# A minibinder against peptide deformylase

The target was peptide deformylase from Alphaproteobacteria.

Target sequence: MAIRPIIIAPDPVLKAKAKPVENIDGGIVRLMDDMLETMYKAPGIGLAAPQIGILQRVIVVDVADKDEKPQPFAMANPEILWQSDETSVHNEGCLSLPDHYADVTRPKQVRLRYIDRDGEVRELDADNLLATCVQHEIDHLNGVLFIDHISLLKRNMIMRKLQKAKKSQETV

Starting binder sequence: FHQPRDWDPDEGEYRIFLWLAEKAEEYVRRFARSGNPEGAAYWRERLAERRRRIRRLRRRRAR

Here is the predicted structure of the unmutated complex.
Amino acid sequence: MAIRPIIIAPDPVLKAKAKPVENIDGGIVRLMDDMLETMYKAPGIGLAAPQIGILQRVIVVDVADKDEKPQPFAMANPEILWQSDETSVHNEGCLSLPDHYADVTRPKQVRLRYIDRDGEVRELDADNLLATCVQHEIDHLNGVLFIDHISLLKRNMIMRKLQKAKKSQETV
Amino acid sequence: FHQPRDWDPDEGEYRIFLWLAEKAEEYVRRFARSGNPEGAAYWRERLAERRRRIRRLRRRRAR
């Protein structure tokens, strides 16, 4: 069990496309558990494997309120099968873009298929925050960040701030 | 995915470690039943680690 360092944008790994998981083995289960621990400690409600430098199609999410029982999902090869025409707006943030948030419009409902940590194929009908969260994490598997969904002006402003922060932290 | 700070990291960590310990215990039994002592030993060590973390977190939450 290990907390994994979260990679901060800009970084090429965050724009790379993750590869499918072929089998749920002990290594994938350990990755899923590490990602859950990392997500909760950050804290966050979603994390994708590329954010910790692992280019495999694995995500974890738990949108339960702090007063609710935990509802963790660990998903391999998540795939959206259907999405609603109706949309909703959520103020999104990302652990890889610290201190930056924006309103993002996405389909309000999705149906997805995934492989769970026991190797079982599952389907999930997600709505509202859960739908937004899984779509956000699936985007990471395809090298897409939430700022790629907002106005060019705001995206460029956020990217410039992240680039400047990264350069000011570089010391050799 | 991250939302604005309205989450206590110690509470979140406590809740997930309770869940992780339960899963490790399940895997210990599963590997023991299937005759895989190396797998069972691995998950037994993970279970012990998760239980130590739970005890530390439980102490913090009491404060």

All structures and outcomes below were predicted by computer and judged at the binding interface, not measured.

## The N-terminus and first helix

The first candidate made the substitution F1M in the starting binder, the initial reference. F1 packed against target I45, E92, T132, C133 and H136, while its backbone hydrogen-bonded to target I45, G46 and E137. The candidate ranked level with the reference and was not kept. Methionine preserved these contacts, suggesting that this pocket did not require an aromatic ring.

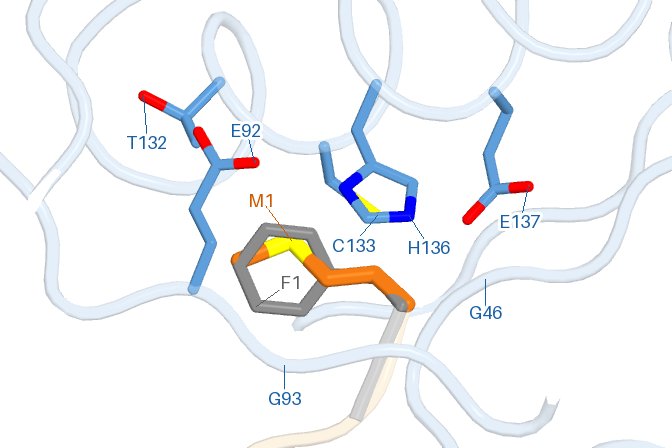
F1M, with the old side chain gray, the new one orange and target residues, including G46, H136 and E137, blue. Each close-up shows one of several predicted models, with close polar atoms joined by dashes; the discussion ignores those that don't recur across predictions.

Next came H2Y, R15F and G39E. H2 lay against target C94, L95 and Y101, hydrogen-bonding to Y101 and the G93 backbone. In the first helix, R15 bonded to the backbone of target D65, K66 and E68 and touched K66 and P70; G39, in the second helix, had no steady partner. The combination ranked higher and became the reference. Y2 kept the packing and backbone bond but not the bond to target Y101, F15 rested on target P70, and E39 made no steady contact. Larger rings may have suited these nonpolar patches, though no single substitution could be credited.

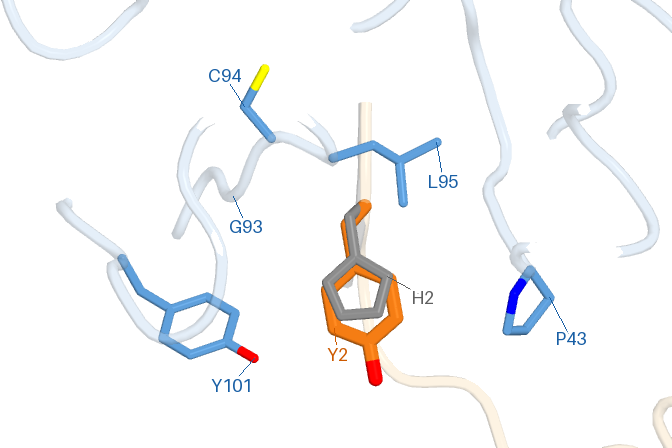
H2Y beside target G93, C94, L95 and Y101.

Another candidate combined Q3V, I16L and E49M. I16 packed against target L36, Y40 and P72, whereas Q3 only grazed target I45, N91 and L129, and E49 grazed target M1. The result was a large predicted loss, and it was discarded. No reliable binding arrangement emerged, leaving no contacts to explain why.

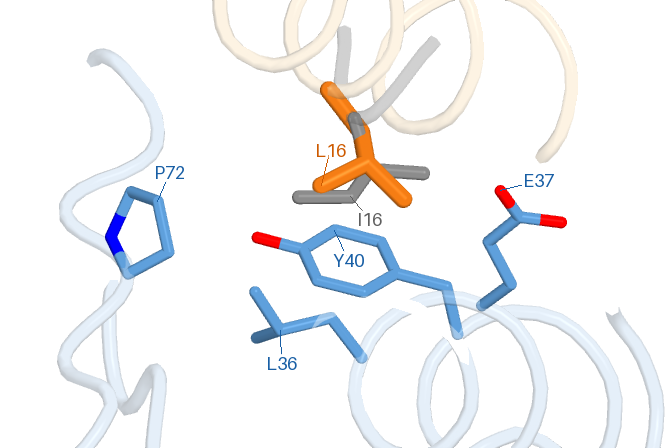
I16L with target L36, E37, Y40 and P72.

## The helices and the N-terminal strand

Y42F removed the hydroxyl from a second-helix ring that lay against target R30. The ranking hardly moved, and tyrosine stayed. F42 only brushed that arginine, so close contact there apparently mattered little.

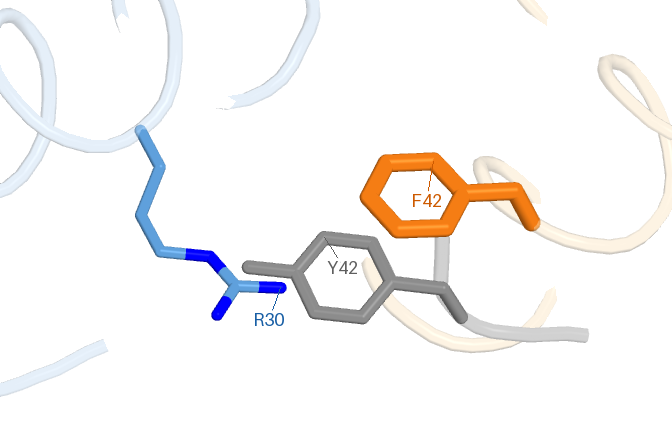
Y42F next to target R30.

R5I, W19V and R50H came together. R5 touched target I45, W19 covered target L36, P72 and R117, and R50 formed a salt bridge with target D33. This candidate was predicted to bind more weakly and was dropped. I5 and H50 scarcely reached the target, and V19 touched only target P70 and P72. Losing a broad aromatic surface and a charge pair could each have contributed.

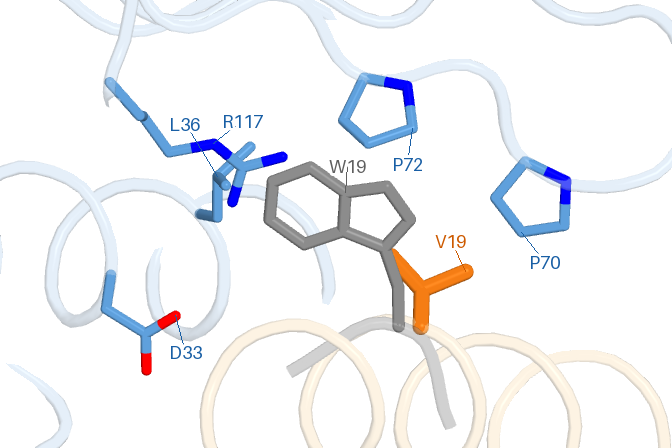
W19V among target D33, L36, P70, P72 and R117.

W19L, Y42E and W43L replaced three aromatics, which rested respectively on the target's L36/P72/R117 patch, R30 and V29. The candidate ranked far lower and was set aside. Its placement on the target was uncertain. Removing so much ring surface may have weakened the interface or the packing between the binder's helices.

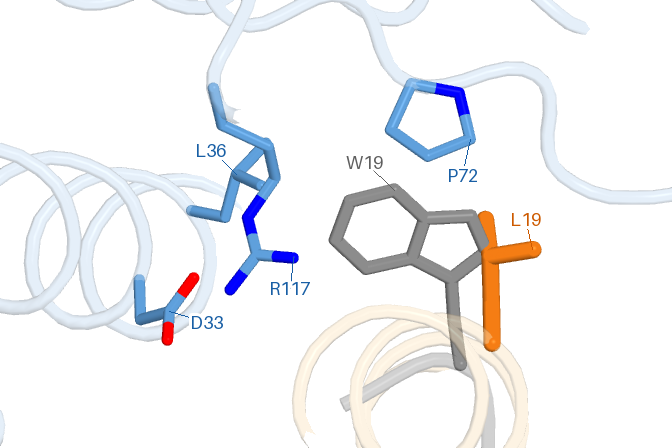
W19L with target D33, L36, P72 and R117.

F1Y added a hydroxyl to the ring in the N-terminal pocket, while K23D reversed the charge of a residue lying against target R117. Predicted binding was essentially unchanged, so the reference stood. Y1 reproduced the contacts of phenylalanine. D23 formed a salt bridge with target R117 but also approached the negative target D33, which may have offset the attraction.

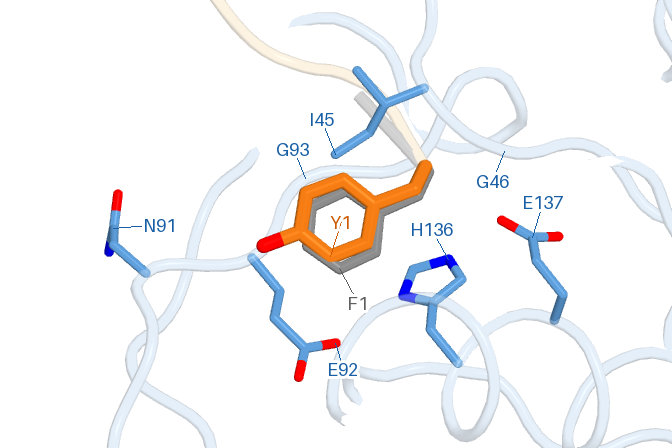
F1Y among target I45, G46, E92, H136 and E137.

The next candidate carried Q3I, F15R and E49Y. F15 rested on target P70, while Q3 and E49 made only glancing contacts. It ranked worse and was not retained. I3 packed against target I45 and L129, R15 kept target P70 and bonded to the target E68 backbone, and Y49 brushed target E37. Meanwhile, binder R5, D6 and I16 each lost packing, perhaps outweighing the additions.

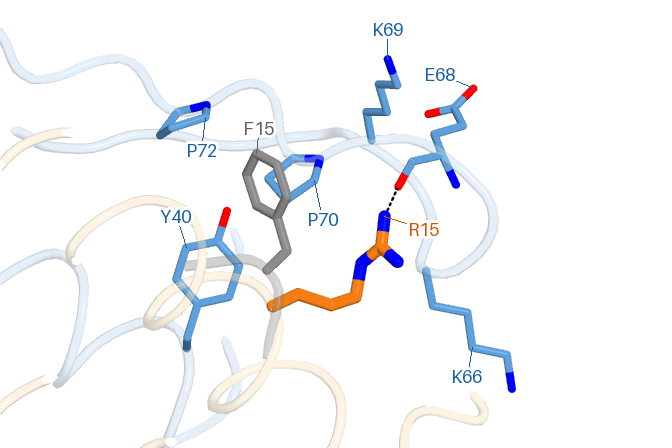
F15R near target K66, E68, K69 and P70.

I16Y enlarged the side chain facing target L36, Y40 and P72. It brought neither a predicted gain nor a loss, and isoleucine remained. The binder shifted, with Y16 lying against target Y40 and P70. Contacts appeared near the binder's N-terminus while binder F17 and L20 lost packing, suggesting an even trade.

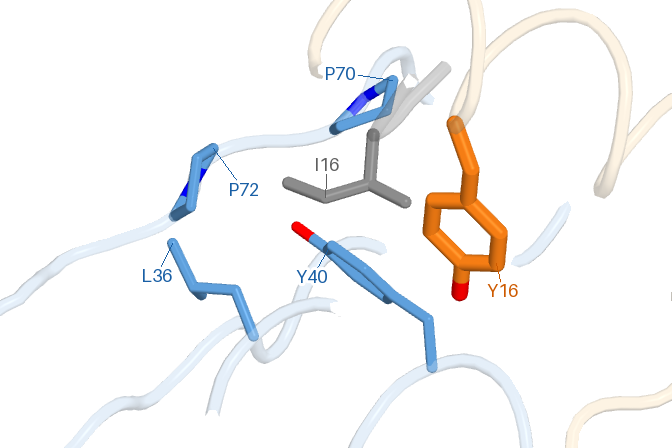
I16Y with target L36, Y40, P70 and P72.

Y27I and R50Q altered one residue in each helix. Y27 packed against target V29 and R117 and hydrogen-bonded to D118 and the R117 backbone; R50 paired with target D33. The pair was predicted to diminish binding sharply and was rejected. No dependable complex was modelled. Isoleucine cannot supply tyrosine's hydrogen bonds, nor glutamine a salt bridge, so either change might have been responsible.

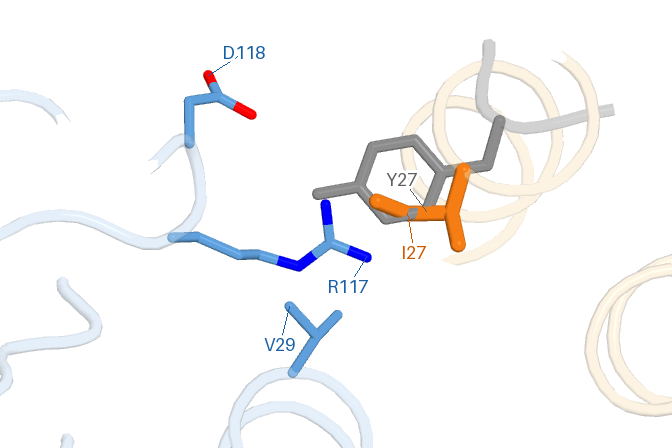
Y27I beside target V29, R117 and D118.

## The loop leading into the first helix

W7M changed a loop residue packed against target Y40 and K66, and G12V changed a helix residue that grazed target Y40. This candidate ranked far higher and became the reference. M7 only skimmed target D67 and E68, and V12 had no steady partner, so their own contacts did not explain the result. Binder R5 now lay against target Y40, and binder Q3 and L20 gained packing. Removing the bulky tryptophan or the flexible glycine may have let this region settle differently.

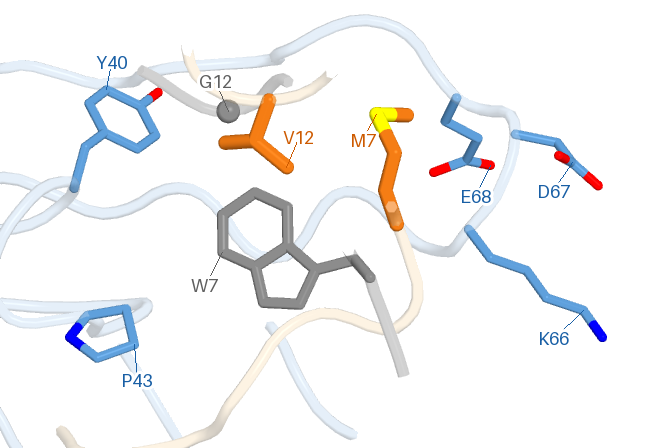
W7M and G12V near target Y40, P43, K66, D67 and E68.

D6S replaced an aspartate lying against target K66. It was predicted to boost binding and was carried forward. S6 hydrogen-bonded to target D65 through both its side chain and backbone, and also to the target K66 backbone. A small, neutral hydroxyl probably suited this spot because it could donate a hydrogen bond where aspartate would have faced another negative charge.

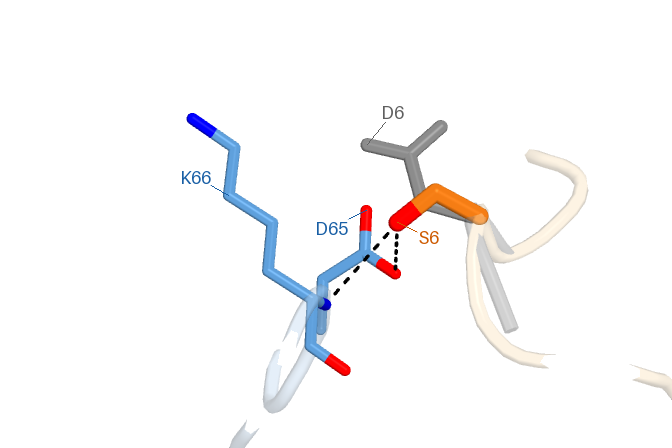
D6S with target D65 and K66.

P4N, I16V and K23P followed. P4 brushed target P43, I16 now packed against target Y40 and P70, and K23 sat beside the similarly charged target R117. The candidate ranked much worse and was abandoned. N4 had no steady contact, V16 kept only target Y40, P23 still touched target R117, and binder S6 lost its bonds to target D65. Proline may have disrupted the helix at position 23, while its removal at position 4 may have loosened the loop.

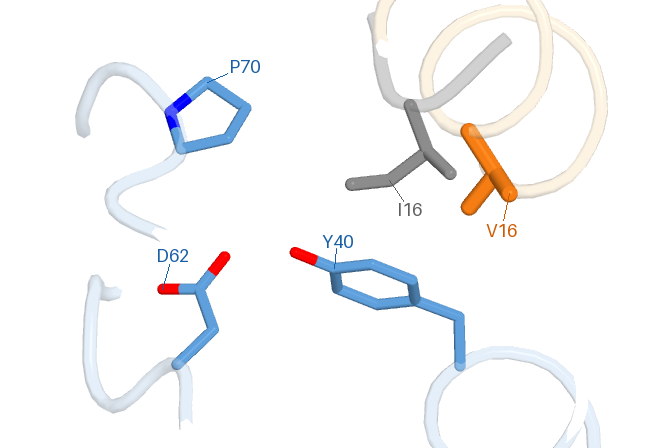
I16V near target Y40, D62 and P70.

R5E and M7R changed the charges flanking S6. R5 packed against target Y40 and D62 and bonded to the backbone of target G44, D62 and A64; M7 skimmed target D65, K66 and E68. Predicted binding fell steeply, and the reference was retained. E5 made no steady contact, R7 lay against target K66, and binder S6 again lost target D65. Glutamate was probably a poor fit because it cannot donate hydrogen bonds to backbone carbonyls and would be repelled by nearby acids, although its effect was not isolated.

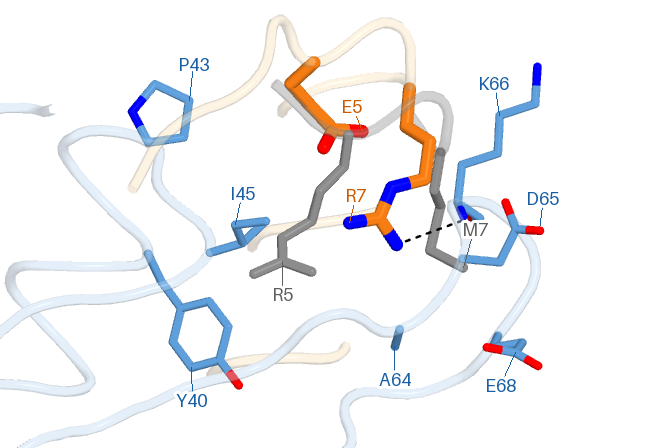
R5E and M7R with target Y40, A64, D65, K66 and E68.

## The N-terminal pocket and its partners

F1M returned, accompanied by Y14R. F1 still filled its pocket, also packing on target G46, while Y14 had no steady target contact. The pair ranked lower and was not adopted. M1 kept the backbone bonds and nearly all the packing, and R14 found no partner. The contacts offered little explanation, particularly as F1M alone had been neutral earlier.

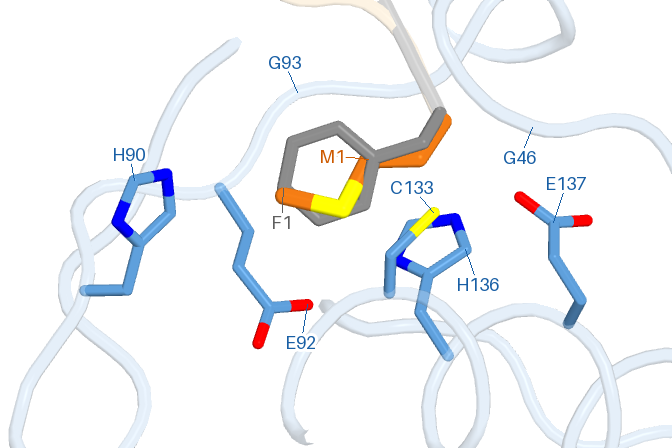
F1M among target G46, E92, C133, H136 and E137.

F1L, Y2R and R30Q were then combined. F1 occupied the pocket, Y2 packed against target P43, C94, L95 and Y101, and binder R30 bonded to the backbone of target I24 and R117. A large predicted loss followed, and none was kept. L1 lost packing on target G46 and T132, R2 lost target P43, and Q30 merely grazed target D118. Binder R5 and S6 also lost hydrogen bonds, so the damage may have been spread across the interface.

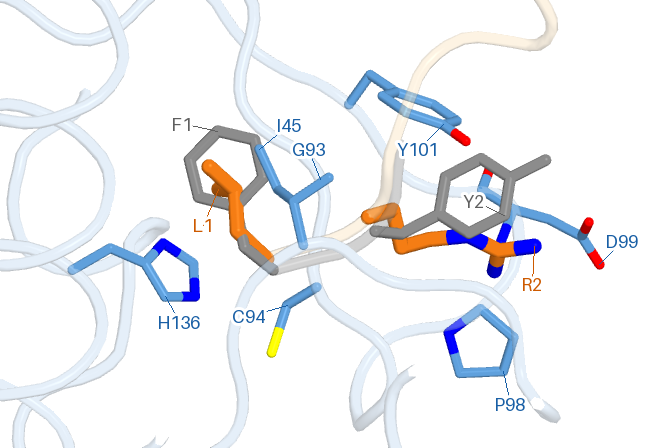
F1L and Y2R near target I45, G93, C94, Y101 and H136.

Another candidate joined F1M with I16G and E49Y. F1 sat in the pocket, I16 lay against target Y40 and P70, and E49 had no steady partner. It was predicted to bind more tightly and became the reference. M1 retained the backbone bonds, G16 scarcely touched the target, and Y49 packed against target E37. Binder P9 and V12 reached target P43 and binder E13 reached target K41, while binder R5 lost contacts. Glycine may have let the helix lie closer, but the gain belonged to the set: F1M and E49Y had each appeared in lower-ranking combinations.

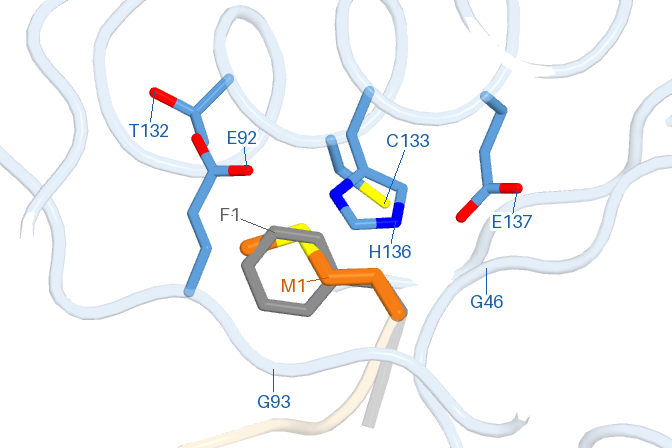
F1M with target G46, E92, T132, C133, H136 and E137.

## Along the helices

E25A, R56E and R58E altered charged helix residues with no steady target contacts. The candidate ranked about the same and was not carried forward. The replacements also lacked partners, which probably explained the tolerance. Binder R5 regained bonds to the backbone of target D62 and A64 without any evident benefit.

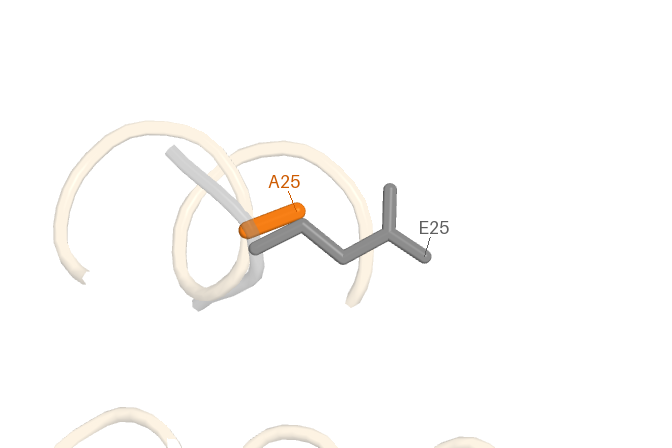
E25A, with no target residue close enough to be drawn.

Y14R, P37A and R61I likewise changed residues without steady partners. Predicted binding stayed level, leaving the reference in place. None of the new side chains engaged the target, so these positions seemed to contribute little directly.

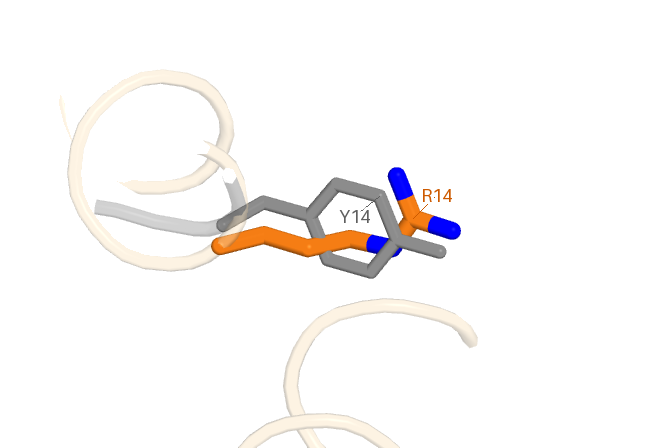
Y14R, with no target residue near enough to appear.

## The whole interface

The best design carried F1M, H2Y, D6S, W7M, G12V, R15F, I16G, G39E and E49Y. It ranked far higher than the start, with a confidently predicted interface.

Final binder sequence: MYQPRSMDPDEVEYFGFLWLAEKAEEYVRRFARSGNPEEAAYWRERLAYRRRRIRRLRRRRAR

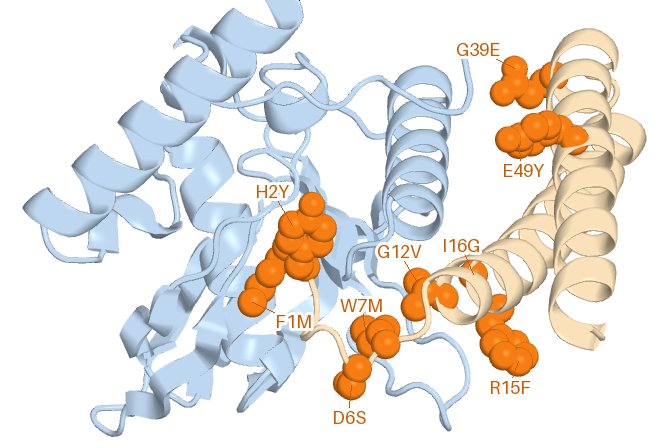
The final complex, with the target pale blue, the binder pale orange and side chains that differ from the start as orange spheres.

The predictions favor an N-terminus whose backbone bonds to target I45, G46, G93 and E137. Methionine, phenylalanine or tyrosine fitted position 1, and tyrosine at position 2 covered target C94, L95 and Y101. In the loop, they favor serine over aspartate at position 6 and disfavor combining an acidic position 5 with a basic position 7, although R5 and S6 were not steady contacts in the final model.

Along the first helix, the favored design placed nonpolar V12, F15, F17, W19 and L20 over the surface around target L36, Y40, P43, P70 and P72, with glycine leaving room at position 16. Binder Y27 and W43 covered target V29, and binder Y49 lay on target E37. Charges were largely complementary: binder R46 and R50 met the target's acidic D33/E37 patch, binder R30 met target D118, and binder E39 met target R30.

The predictions argue against shrinking the aromatics at positions 19, 27 and 43, removing the charge of R50, or putting proline in the middle of the first helix. Each of these was tested only alongside other substitutions, so they are cautions rather than established causes.